Reading an antibody interface on ribosomal protein bL17

The surface this antibody covers runs across neighboring helices and strands, mixing hydrophobic side chains with arginines and exposed backbone. It belongs to bL17, a large ribosomal subunit protein from the Cyanobacteriota/Melainabacteria group.

The target sequence is: MRHRKGNAKLSKPTDQRLAMLRSIVRSLFIYGHVNVTVTRAKEARRMAEKLITCAKTNDLFSRRKVESVLHDQAVVTNIFKSFPERFEGRAGGYTRIIKIGRRRGDAALLARLELV

The starting antibody Fv is: VH: DVQLQESGPSLVKPSQTLSLTCSVTGDSVTNYRWSWIRKFPGNRLEYMGFVNQLGYTGYNPSLKSRISITRDTSKNQYYLDLNSVTTEDTATYYCANGSPAYWGQGTLVTVSA VL: DIVLTQSPATLSVTPGNSVSLSCRASQSVQAALHWYQQKSHESPRLLIKYISQRASGIPSRFSGSGSGTDFTLSINSVETEDFGMYFCQQDDYMLDTFGGGTKLEIK

Predicted starting complex, target first:
């Protein structure tokens, strides 16, 4: 997670984008998948896989780091119960992206981002 | 290839707990989201709930006080417990993984005295 | 939760004719609207995924279309093997939901 830029509240375009990515990653972890544009899926995948790698360490420092990204203690608690065992012995490839077609209207390419 | 097989009693008395097992082969029960779905005698399907890759559960609100879905990673199985059944719970019960879906063969459970 | 309403409940058809089955959602469904076939004594079989994509091994006489809240499964030149139940399902939002089903039967 990037440092905050001074004392601004969430209202800048960068903060709005991070909040959206955070929401996508929360949905991924809670529901096991999320359907979004391919661009959003790739961005959310990067965030999700970093959090999974961090949670595998399973110590207080890692927990605080993940909490600082997700801003959701309930989800973080579940992550630290499940990720270390689930991804033990696995170095990456924790998610997959499946292209699922184009949205009508703006023709955005849609994808399913799901946990492996 | 993923294969799912339901097992459990075919007859359950009213007020008891219906307990079913889904045995998964061909992949780990910790992969994908795993679901229980039932089909009533009138051919209506009802999504009952899931356990996801991380152990989160989500339940149909109409069942939330009676349903529990759990898993055992060492046996590669996940389970359905439905408490306080009535004759209206008579249905064919399927285990399934999400979409695209793989389905078990289904097991008919009759609830009667 | 999203409610899916299928119509008609029963559709009688002579083999060789074409039919359309309707699925209407209570809220807009973006992409994850699927169709299943279930024949007597069998488990559901995926026919169409993501509105219009045929699943592997599904004959070209099956097609799906729609957007927003209105979706259609079309069967061109119905064959005797096509009789049975048809369900729509969504997994765009929270919990999956199924439509009430359409029974396709011989006229």
């Amino acid at each position: 997670m990037r440092h905050r830029k001074g004392n601004a509240k969430l209202s800048k375009p960068t903060d709005q984008r991070l909040a959206m990515l955070r929401s996508i990653v929360r949905s991924l972890f809670i529901y096991g998948h999320v359907n979004v544009t391919v661009t959003r899926a790739k961005e959310a995948r990067r965030m999700a896989e970093k959090l999974i790698t961090c949670a595998k360490t399973n110590d207080l420092f890692s927990r605080r780091k993940v909490e600082s990204v997700l801003h959701d203690q309930a989800v973080v608690t579940n992550i630290f119960k499940s990720f270390p065992e689930r991804f033990e012995g696995r170095a990456g490839g924790y998610t997959r992206i499946i292209k699922i077609g184009r949205r009508r209207g703006d023709a955005a390419l849609l994808a399913r981002l799901e946990l492996v | 290839d993923v294969q799912l097989q339901e097992s459990g009693p075919s007859l359950v008395k009213p007020s008891q707990t219906l307990s079913l097992t889904c045995s998964v082969t061909g992949d780990s029960v910790t992969n994908y989201r795993w679901s229980w779905i039932r089909k009533f005698p009138g051919n209506r399907l009802e999504y009952m709930g899931f356990v996801n890759q991380l152990g989160y559960t989500g339940y149909n609100p109409s069942l939330k006080s009676r349903i529990s879905i759990t898993r055992d990673t060492s046996k590669n199985q996940y389970y359905l417990d439905l408490n306080s059944v009535t004759t209206e719970d008579t249905a064919t019960y399927y285990c399934a993984n999400g979409s695209p879906a793989y389905w078990g063969q289904g097991t008919l459970v009759t609830v009667s005295a | 939760d999203i409610v899916l309403t299928q119509s008609p409940a029963t559709l009688s058809v002579t083999p060789g004719n074409s039919v359309s089955l309707s699925c209407r959602a209570s809220q807009s469904v973006q992409a994850a609207l699927h169709w299943y076939q279930q024949k007597s004594h069998e488990s559901p079989r995926l026919l169409i995924k993501y509105i219009s994509q045929r699943a592997s091994g599904i004959p070209s006489r099956f097609s799906g279309s729609g957007s927003g809240t209105d979706f259609t499964l079309s069967i061109n030149s119905v064959e005797t093997e096509d009789f049975g139940m048809y369900f729509c399902q969504q997994d765009d939002y929270m919990l999956d939901t199924f439509g009430g089903g359409t029974k396709l039967e011989i006229k």

Residues are numbered sequentially along each chain, and antibody residues are marked heavy or light. All structures and binding changes here come from a computer model rating predicted interfaces, and none is measured. Each design mutates the best one so far, called the working design.

Problem. Heavy L54, in CDR-H2, rests against target F29, F83 and L115. What does heavy L54→K do?

Solution. It is predicted to weaken binding greatly, and the model finds no reliable placement for the antibody. Lysine probably pays heavily for bringing a charge into this hydrophobic patch. The starting antibody remains the working design.

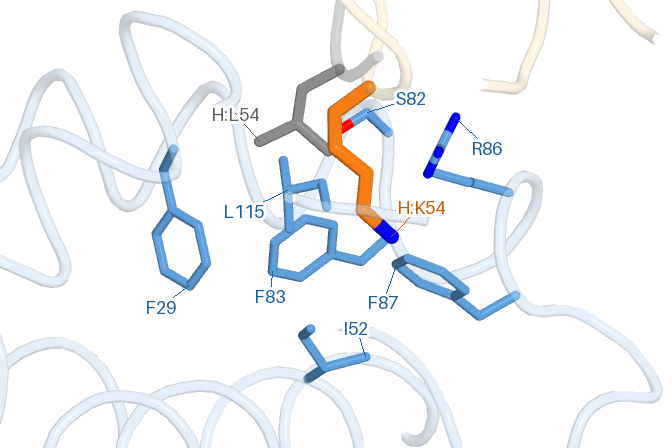
Heavy L54→K overlaid on the earlier pose near target F29, F83 and L115, with the old side chain gray, the new one orange and target residues blue. Throughout, dashed lines are the polar contacts of just the one model drawn; the description keeps to bonds found in a majority of the models.

Problem. Light Y50, in CDR-L2, lies against target I100. How does light Y50→K fare?

Solution. It scores far below the working design, with no dependable pose, and is dropped. A flexible lysine likely covers isoleucine less well than a ring does, and nearby target R112 may repel it.

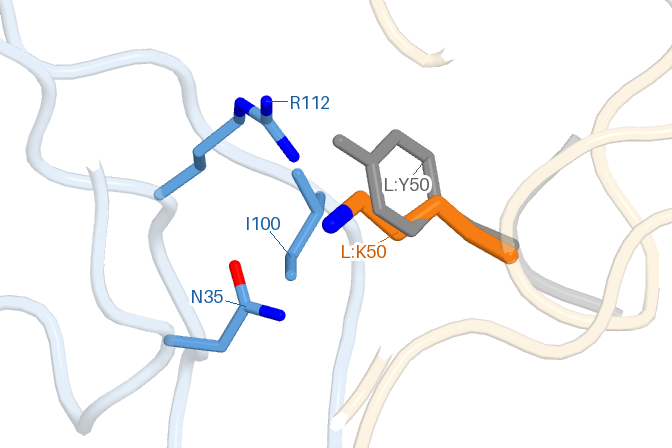
Light Y50→K overlaid on the earlier pose, with target N35, I100 and R112.

Problem. Light M94, in CDR-L3, leans on target Y31. What follows from light M94→Q?

Solution. The modelled interface improves, and the mutation joins the working design. Glutamine keeps the contact with target Y31, while light Q30 gains a hydrogen bond to target R103. An amide of similar length to methionine may better suit the tyrosine's polar edge.

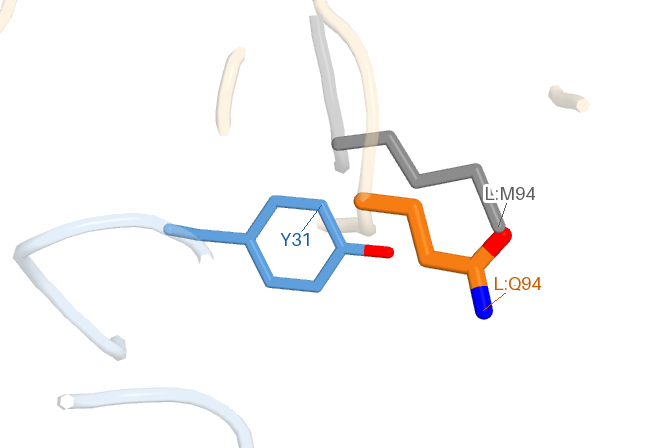
Light M94→Q beside target Y31.

Problem. Heavy Q53 hydrogen-bonds to the backbone of target G32 and L115 and also contacts target R86. Light D92 hydrogen-bonds to target N35. What happens with heavy Q53→D and light D92→Q?

Solution. Predicted binding is sharply reduced, so neither is kept. Light Q92 still bonds to target N35. Heavy D53 forms a salt bridge with target R86 but gives up the backbone bonds, and contacts elsewhere shift. The charge pair may be a poor trade for glutamine's reach and hydrogen donors, though neither mutation is tested alone.

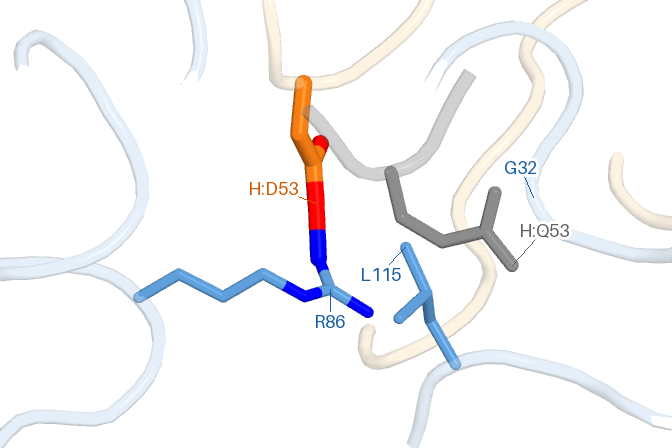
Heavy Q53→D with target G32, R86 and L115.

Problem. In the working design, heavy Y56 covers target F29, I30, V75 and N78 and bonds to the backbone of target A74 and V75. Light A31 touches target I100. What comes of heavy Y56→L with light A31→F?

Solution. The pair is predicted to be deleterious and is set aside. Heavy L56 retains only target N78, while light F31 leaves target I100 for N35, V36 and L110. The new ring's contacts apparently fail to make up for the lost ones.

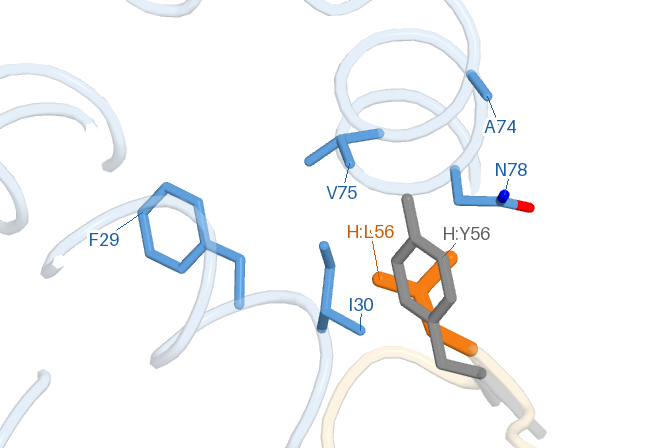
Heavy Y56→L with target F29, I30, V75 and N78.

Problem. Light A32, in CDR-L1, only grazes target N35. What is the effect of light A32→Q?

Solution. The modelled interface deteriorates badly and no convincing pose emerges, so alanine stays. A residue with little contact can still occupy a tight space, and glutamine may simply not fit.

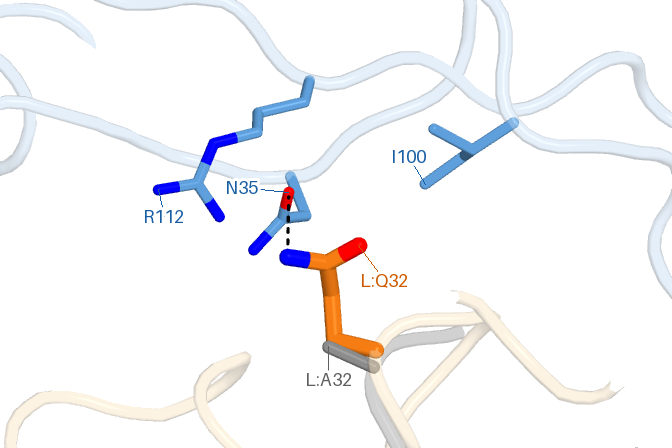
Light A32→Q near target N35, I100 and R112.

Problem. Light A31 and light Y50 both touch target I100, and the tyrosine now also hydrogen-bonds to target R112. How do light A31→G and light Y50→G compare?

Solution. Together they score far below the working design, without a trustworthy pose, and are discarded. Glycines plausibly leave target I100 uncovered and make the loops more flexible.

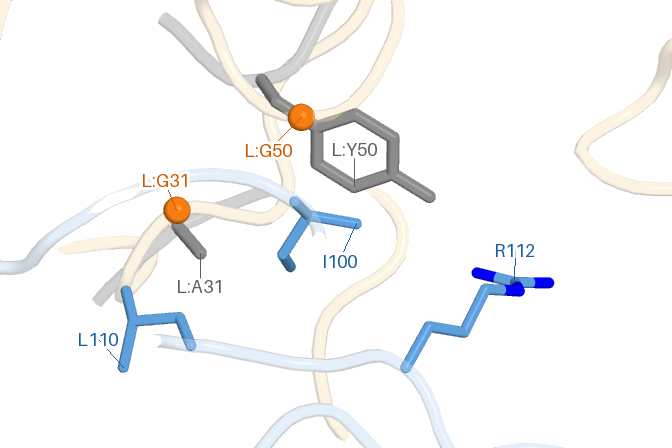
Light Y50→G and light A31→G with target I100, L110 and R112.

Problem. Light D91 makes a salt bridge with target R112, and its backbone bonds to target H33. Light Y50 contacts target I100 and R112. What about light Y50→W with light D91→Y?

Solution. Predicted binding falls steeply, the pose becomes uncertain, and both are rejected. Removing the arginine's acidic partner while adding bulk around it is a likely cause, but the two effects cannot be separated.

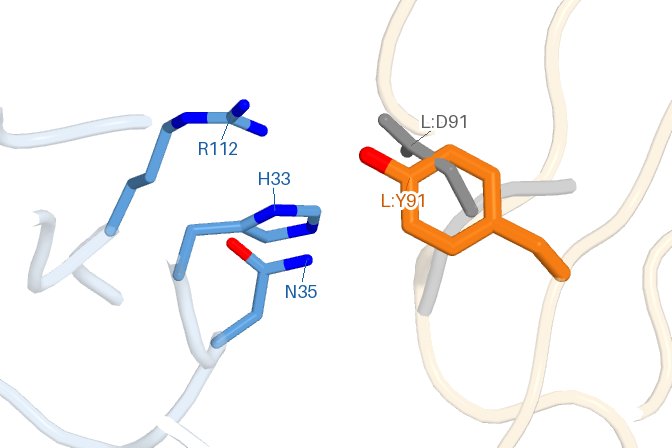
Light D91→Y overlaid on the earlier pose, with target H33, N35 and R112.

Problem. Heavy N31, in CDR-H1, brushes target R86, and heavy Y56 spans the patch around target F29 and I30. Where do heavy N31→P and heavy Y56→T lead?

Solution. They are predicted to be strongly deleterious and are not kept. The antibody adopts a different pose, with heavy T56 against target S82 and heavy P31 just reaching target I30. Threonine may be too small to hold the original patch, and proline may distort its loop.

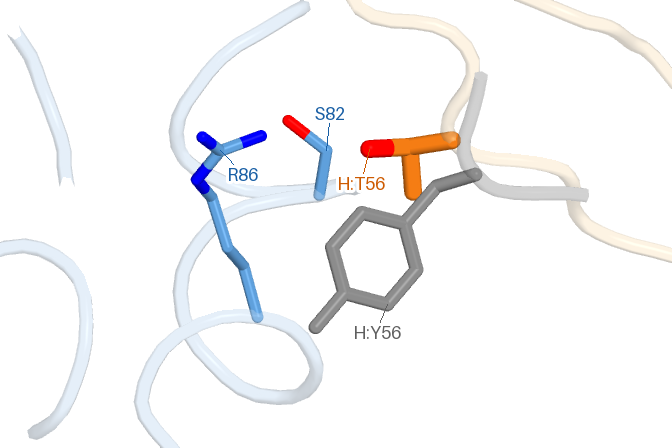
Heavy Y56→T with target S82 and R86, the earlier antibody overlaid on the variant's pose.

Problem. Heavy S99, in CDR-H3, makes glancing contact with target R112. What does heavy S99→N change?

Solution. Predicted binding is essentially unchanged, and the working design keeps serine. Asparagine finds no lasting partner, and heavy Q53 loses its packing against target G32. This position seems to contribute little with either residue.

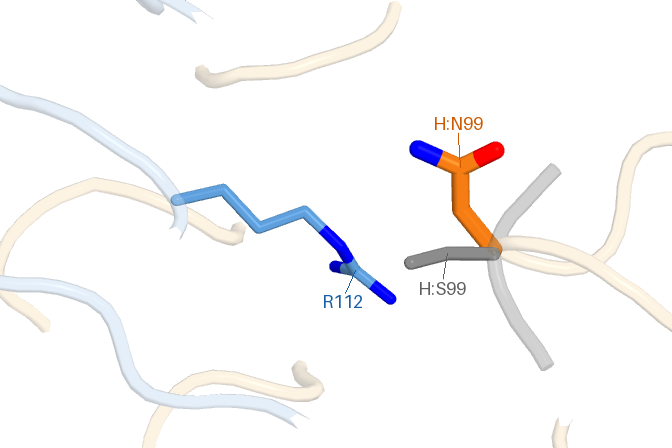
Heavy S99→N near target R112.

Problem. Heavy Y32 skims target R96, and light L95 skims target Y31. What results from heavy Y32→W and light L95→F?

Solution. The design scores far below the working one and is abandoned, with no credible pose. Such faint contacts do not explain the loss. The larger rings may disturb the antibody's own packing.

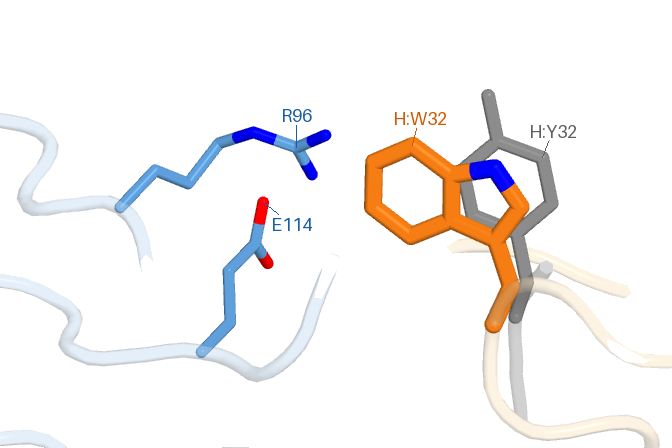
Heavy Y32→W with target R96 and E114.

Problem. Heavy N52, in CDR-H2, hydrogen-bonds to the backbone of target F29 and I30. How does heavy N52→D perform?

Solution. It is predicted to weaken binding severely, leaving no reliable pose, so asparagine stays. Aspartate has nearly the same shape but lacks the amide's hydrogen donors. It probably ends up presenting a negative charge to backbone carbonyl oxygens.

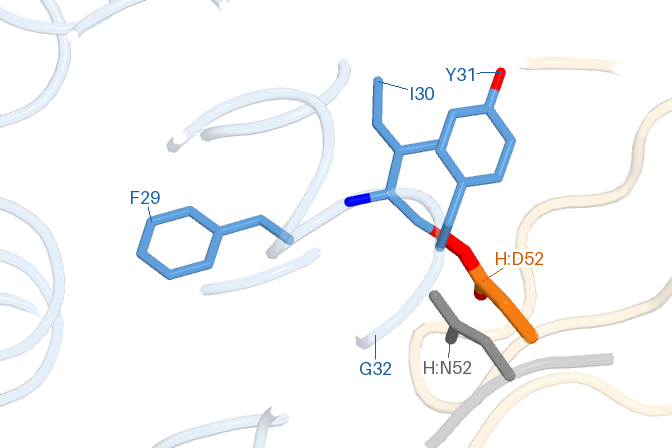
Heavy N52→D with target F29, I30, Y31 and G32.

Problem. Heavy Y56 both packs against the target and bonds to its backbone, while heavy G98, in CDR-H3, has no consistent contact. What do heavy Y56→F and heavy G98→D do together?

Solution. Predicted binding is improved, and both enter the working design. Heavy F56 loses the hydrogen bonds but still covers target F29, I30, V75 and N78, suggesting that the ring matters more than the hydroxyl. Heavy D98 gains a salt bridge and a backbone hydrogen bond with target R112, despite the like charge of target E114 nearby. Light S67 also bonds to target R104. Neither mutation can be credited alone.

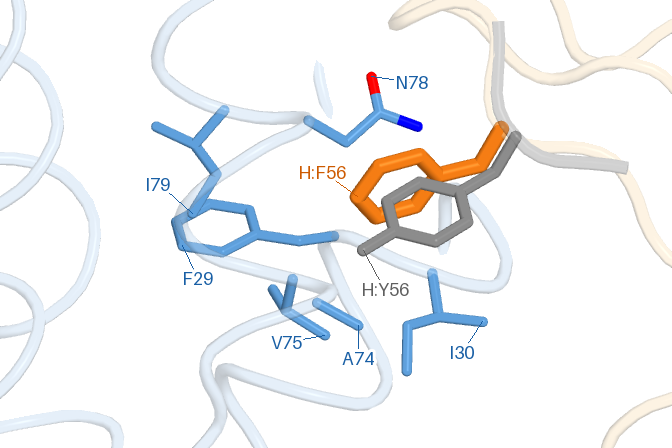
Heavy Y56→F with target F29, I30, V75 and N78.

Problem. Heavy N52 bonds to the target backbone and now also contacts target G32, while heavy L54 sits among target F29, F83 and L115. What follows from heavy N52→G with heavy L54→T?

Solution. The modelled interface deteriorates drastically, no pose is well supported, and the pair is dropped. Losing the amide and shrinking the hydrophobic side chain likely undermines both ways this loop grips the target.

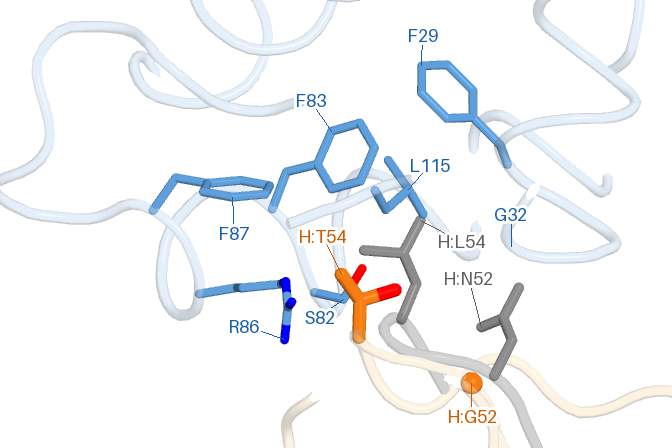
Heavy L54→T and heavy N52→G overlaid on the earlier pose, with target F29, G32, F83 and L115.

Problem. Heavy L54 and heavy F56 share target F29, the leucine also meeting target F83 and L115 and the ring target I30, V75 and N78. How do heavy L54→G and heavy F56→E fare?

Solution. They score far below the working design and are discarded, as the model cannot place the antibody with confidence. Glycine presumably leaves a gap, while glutamate sets a charge against a mostly nonpolar surface.

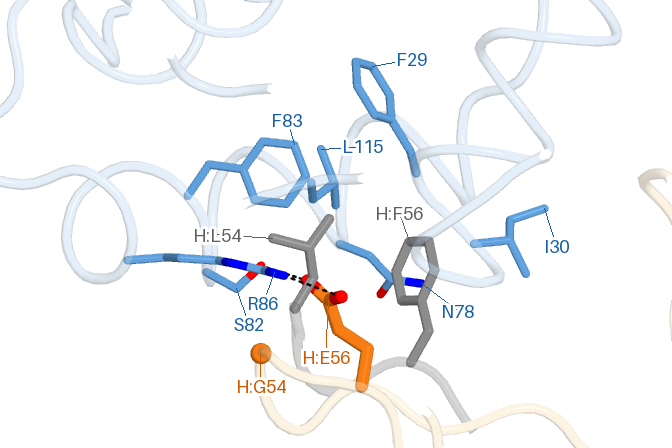
Heavy F56→E and heavy L54→G with target F29, I30, F83 and L115.

Problem. Heavy D98 pairs with target R112, and light A31 rests on target I100. What is the effect of heavy D98→E with light A31→S?

Solution. Predicted binding is reduced, so neither carries forward. Heavy E98 holds no stable contact, and light S31 only brushes target N35, I100 and L110. The longer acid may be misaligned for the salt bridge, and serine may be too polar for its neighbors.

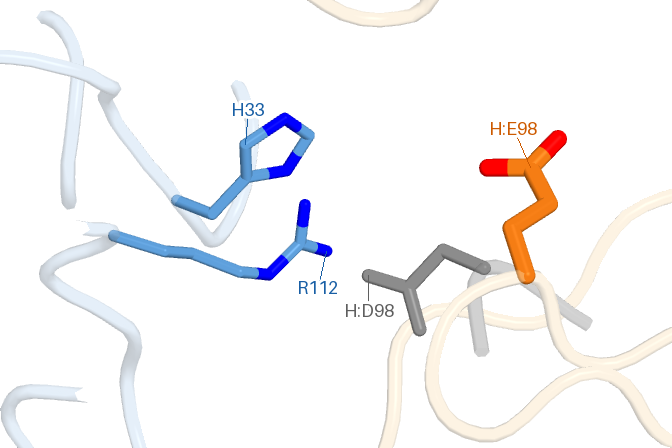
Heavy D98→E with target H33 and R112.

Problem. Heavy A101, in CDR-H3, has no persistent target contact, while light A31 meets target I100. What comes of heavy A101→D and light A31→V?

Solution. The pair is predicted to be neutral and is not adopted. Heavy D101 also finds no partner. Light V31 reaches both target I100 and L110, but the extra contact brings no net gain in this combination.

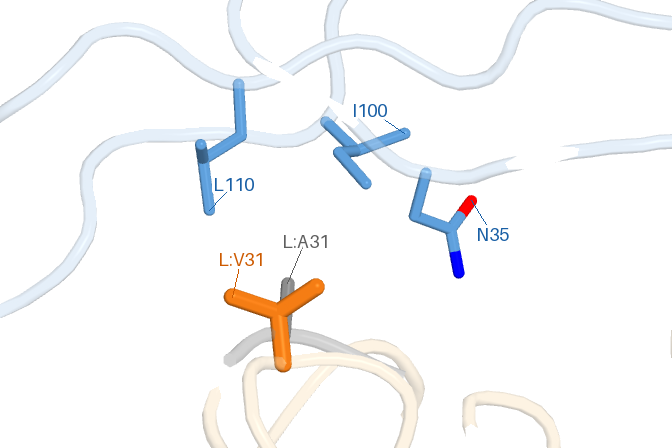
Light A31→V with target N35, I100 and L110.

Problem. Heavy N31 lightly touches target R86 and R96, and light A31 still lies against target I100. What happens with heavy N31→K and light A31→V?

Solution. The pair is predicted to be beneficial and becomes the working design. Heavy K31 packs against target V116, and light V31 again covers target I100 and L110. Heavy T30 and L54 gain packing with target R86 and F87 respectively, while light D91 loses a backbone bond to target N35. The contrast with the previous design hints that lysine helps, but heavy D101 could have masked a gain from valine.

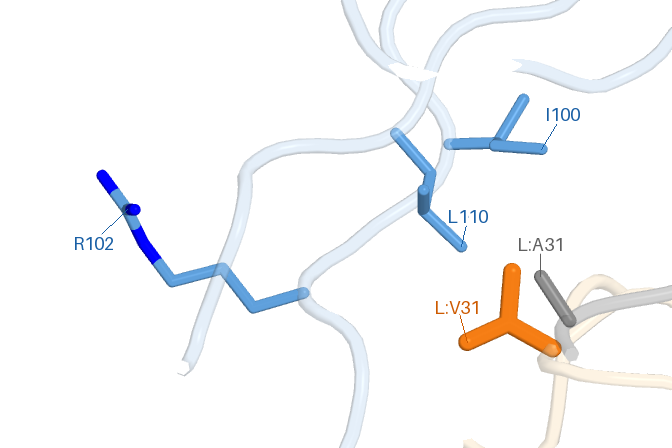
Light A31→V with target I100, R102 and L110.

The best design overall carries heavy N31→K, Y56→F and G98→D with light A31→V and M94→Q. It scores far above the starting antibody, and its interface is predicted with confidence.

Its sequence is: VH: DVQLQESGPSLVKPSQTLSLTCSVTGDSVTKYRWSWIRKFPGNRLEYMGFVNQLGFTGYNPSLKSRISITRDTSKNQYYLDLNSVTTEDTATYYCANDSPAYWGQGTLVTVSA VL: DIVLTQSPATLSVTPGNSVSLSCRASQSVQVALHWYQQKSHESPRLLIKYISQRASGIPSRFSGSGSGTDFTLSINSVETEDFGMYFCQQDDYQLDTFGGGTKLEIK

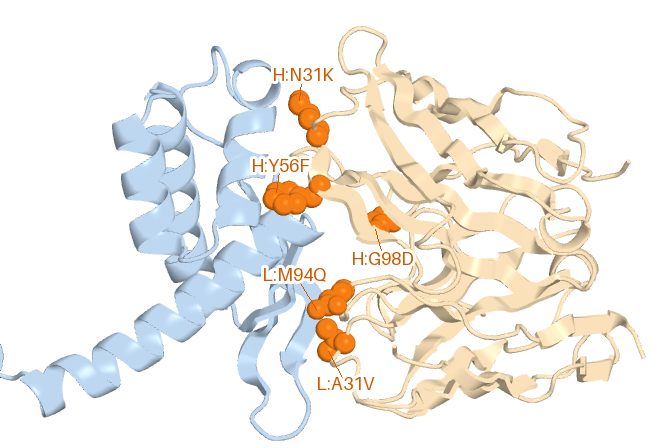
The whole final complex, with the target pale blue, the antibody pale orange and side chains that differ from the start as orange spheres.

Against this target, the predictions favor a CDR-H2 that combines hydrophobic packing with backbone recognition. Leucine at heavy 54 and an aromatic ring at heavy 56 cover the surface around target F29, I30 and L115. Amides at heavy 52 and 53 bond to the exposed backbone there.

On the strands, the favored arrangement puts light Y50 and a small hydrophobic residue at light 31 against target I100, with light D91 pairing with target R112. Glutamine at light 94 packs against target Y31 and, in the final model, hydrogen-bonds to it. Heavy K31 and D98 are more tentative preferences, since each arrives with another mutation and the heavy D98 salt bridge is not among the final model's contacts.

The predictions argue against charges or very small residues in the hydrophobic patches, acids in place of the backbone-binding amides, and replacing light Y50. They also discourage added bulk where contact is faint, as at light 32, since a slight touch need not mean there is room to grow.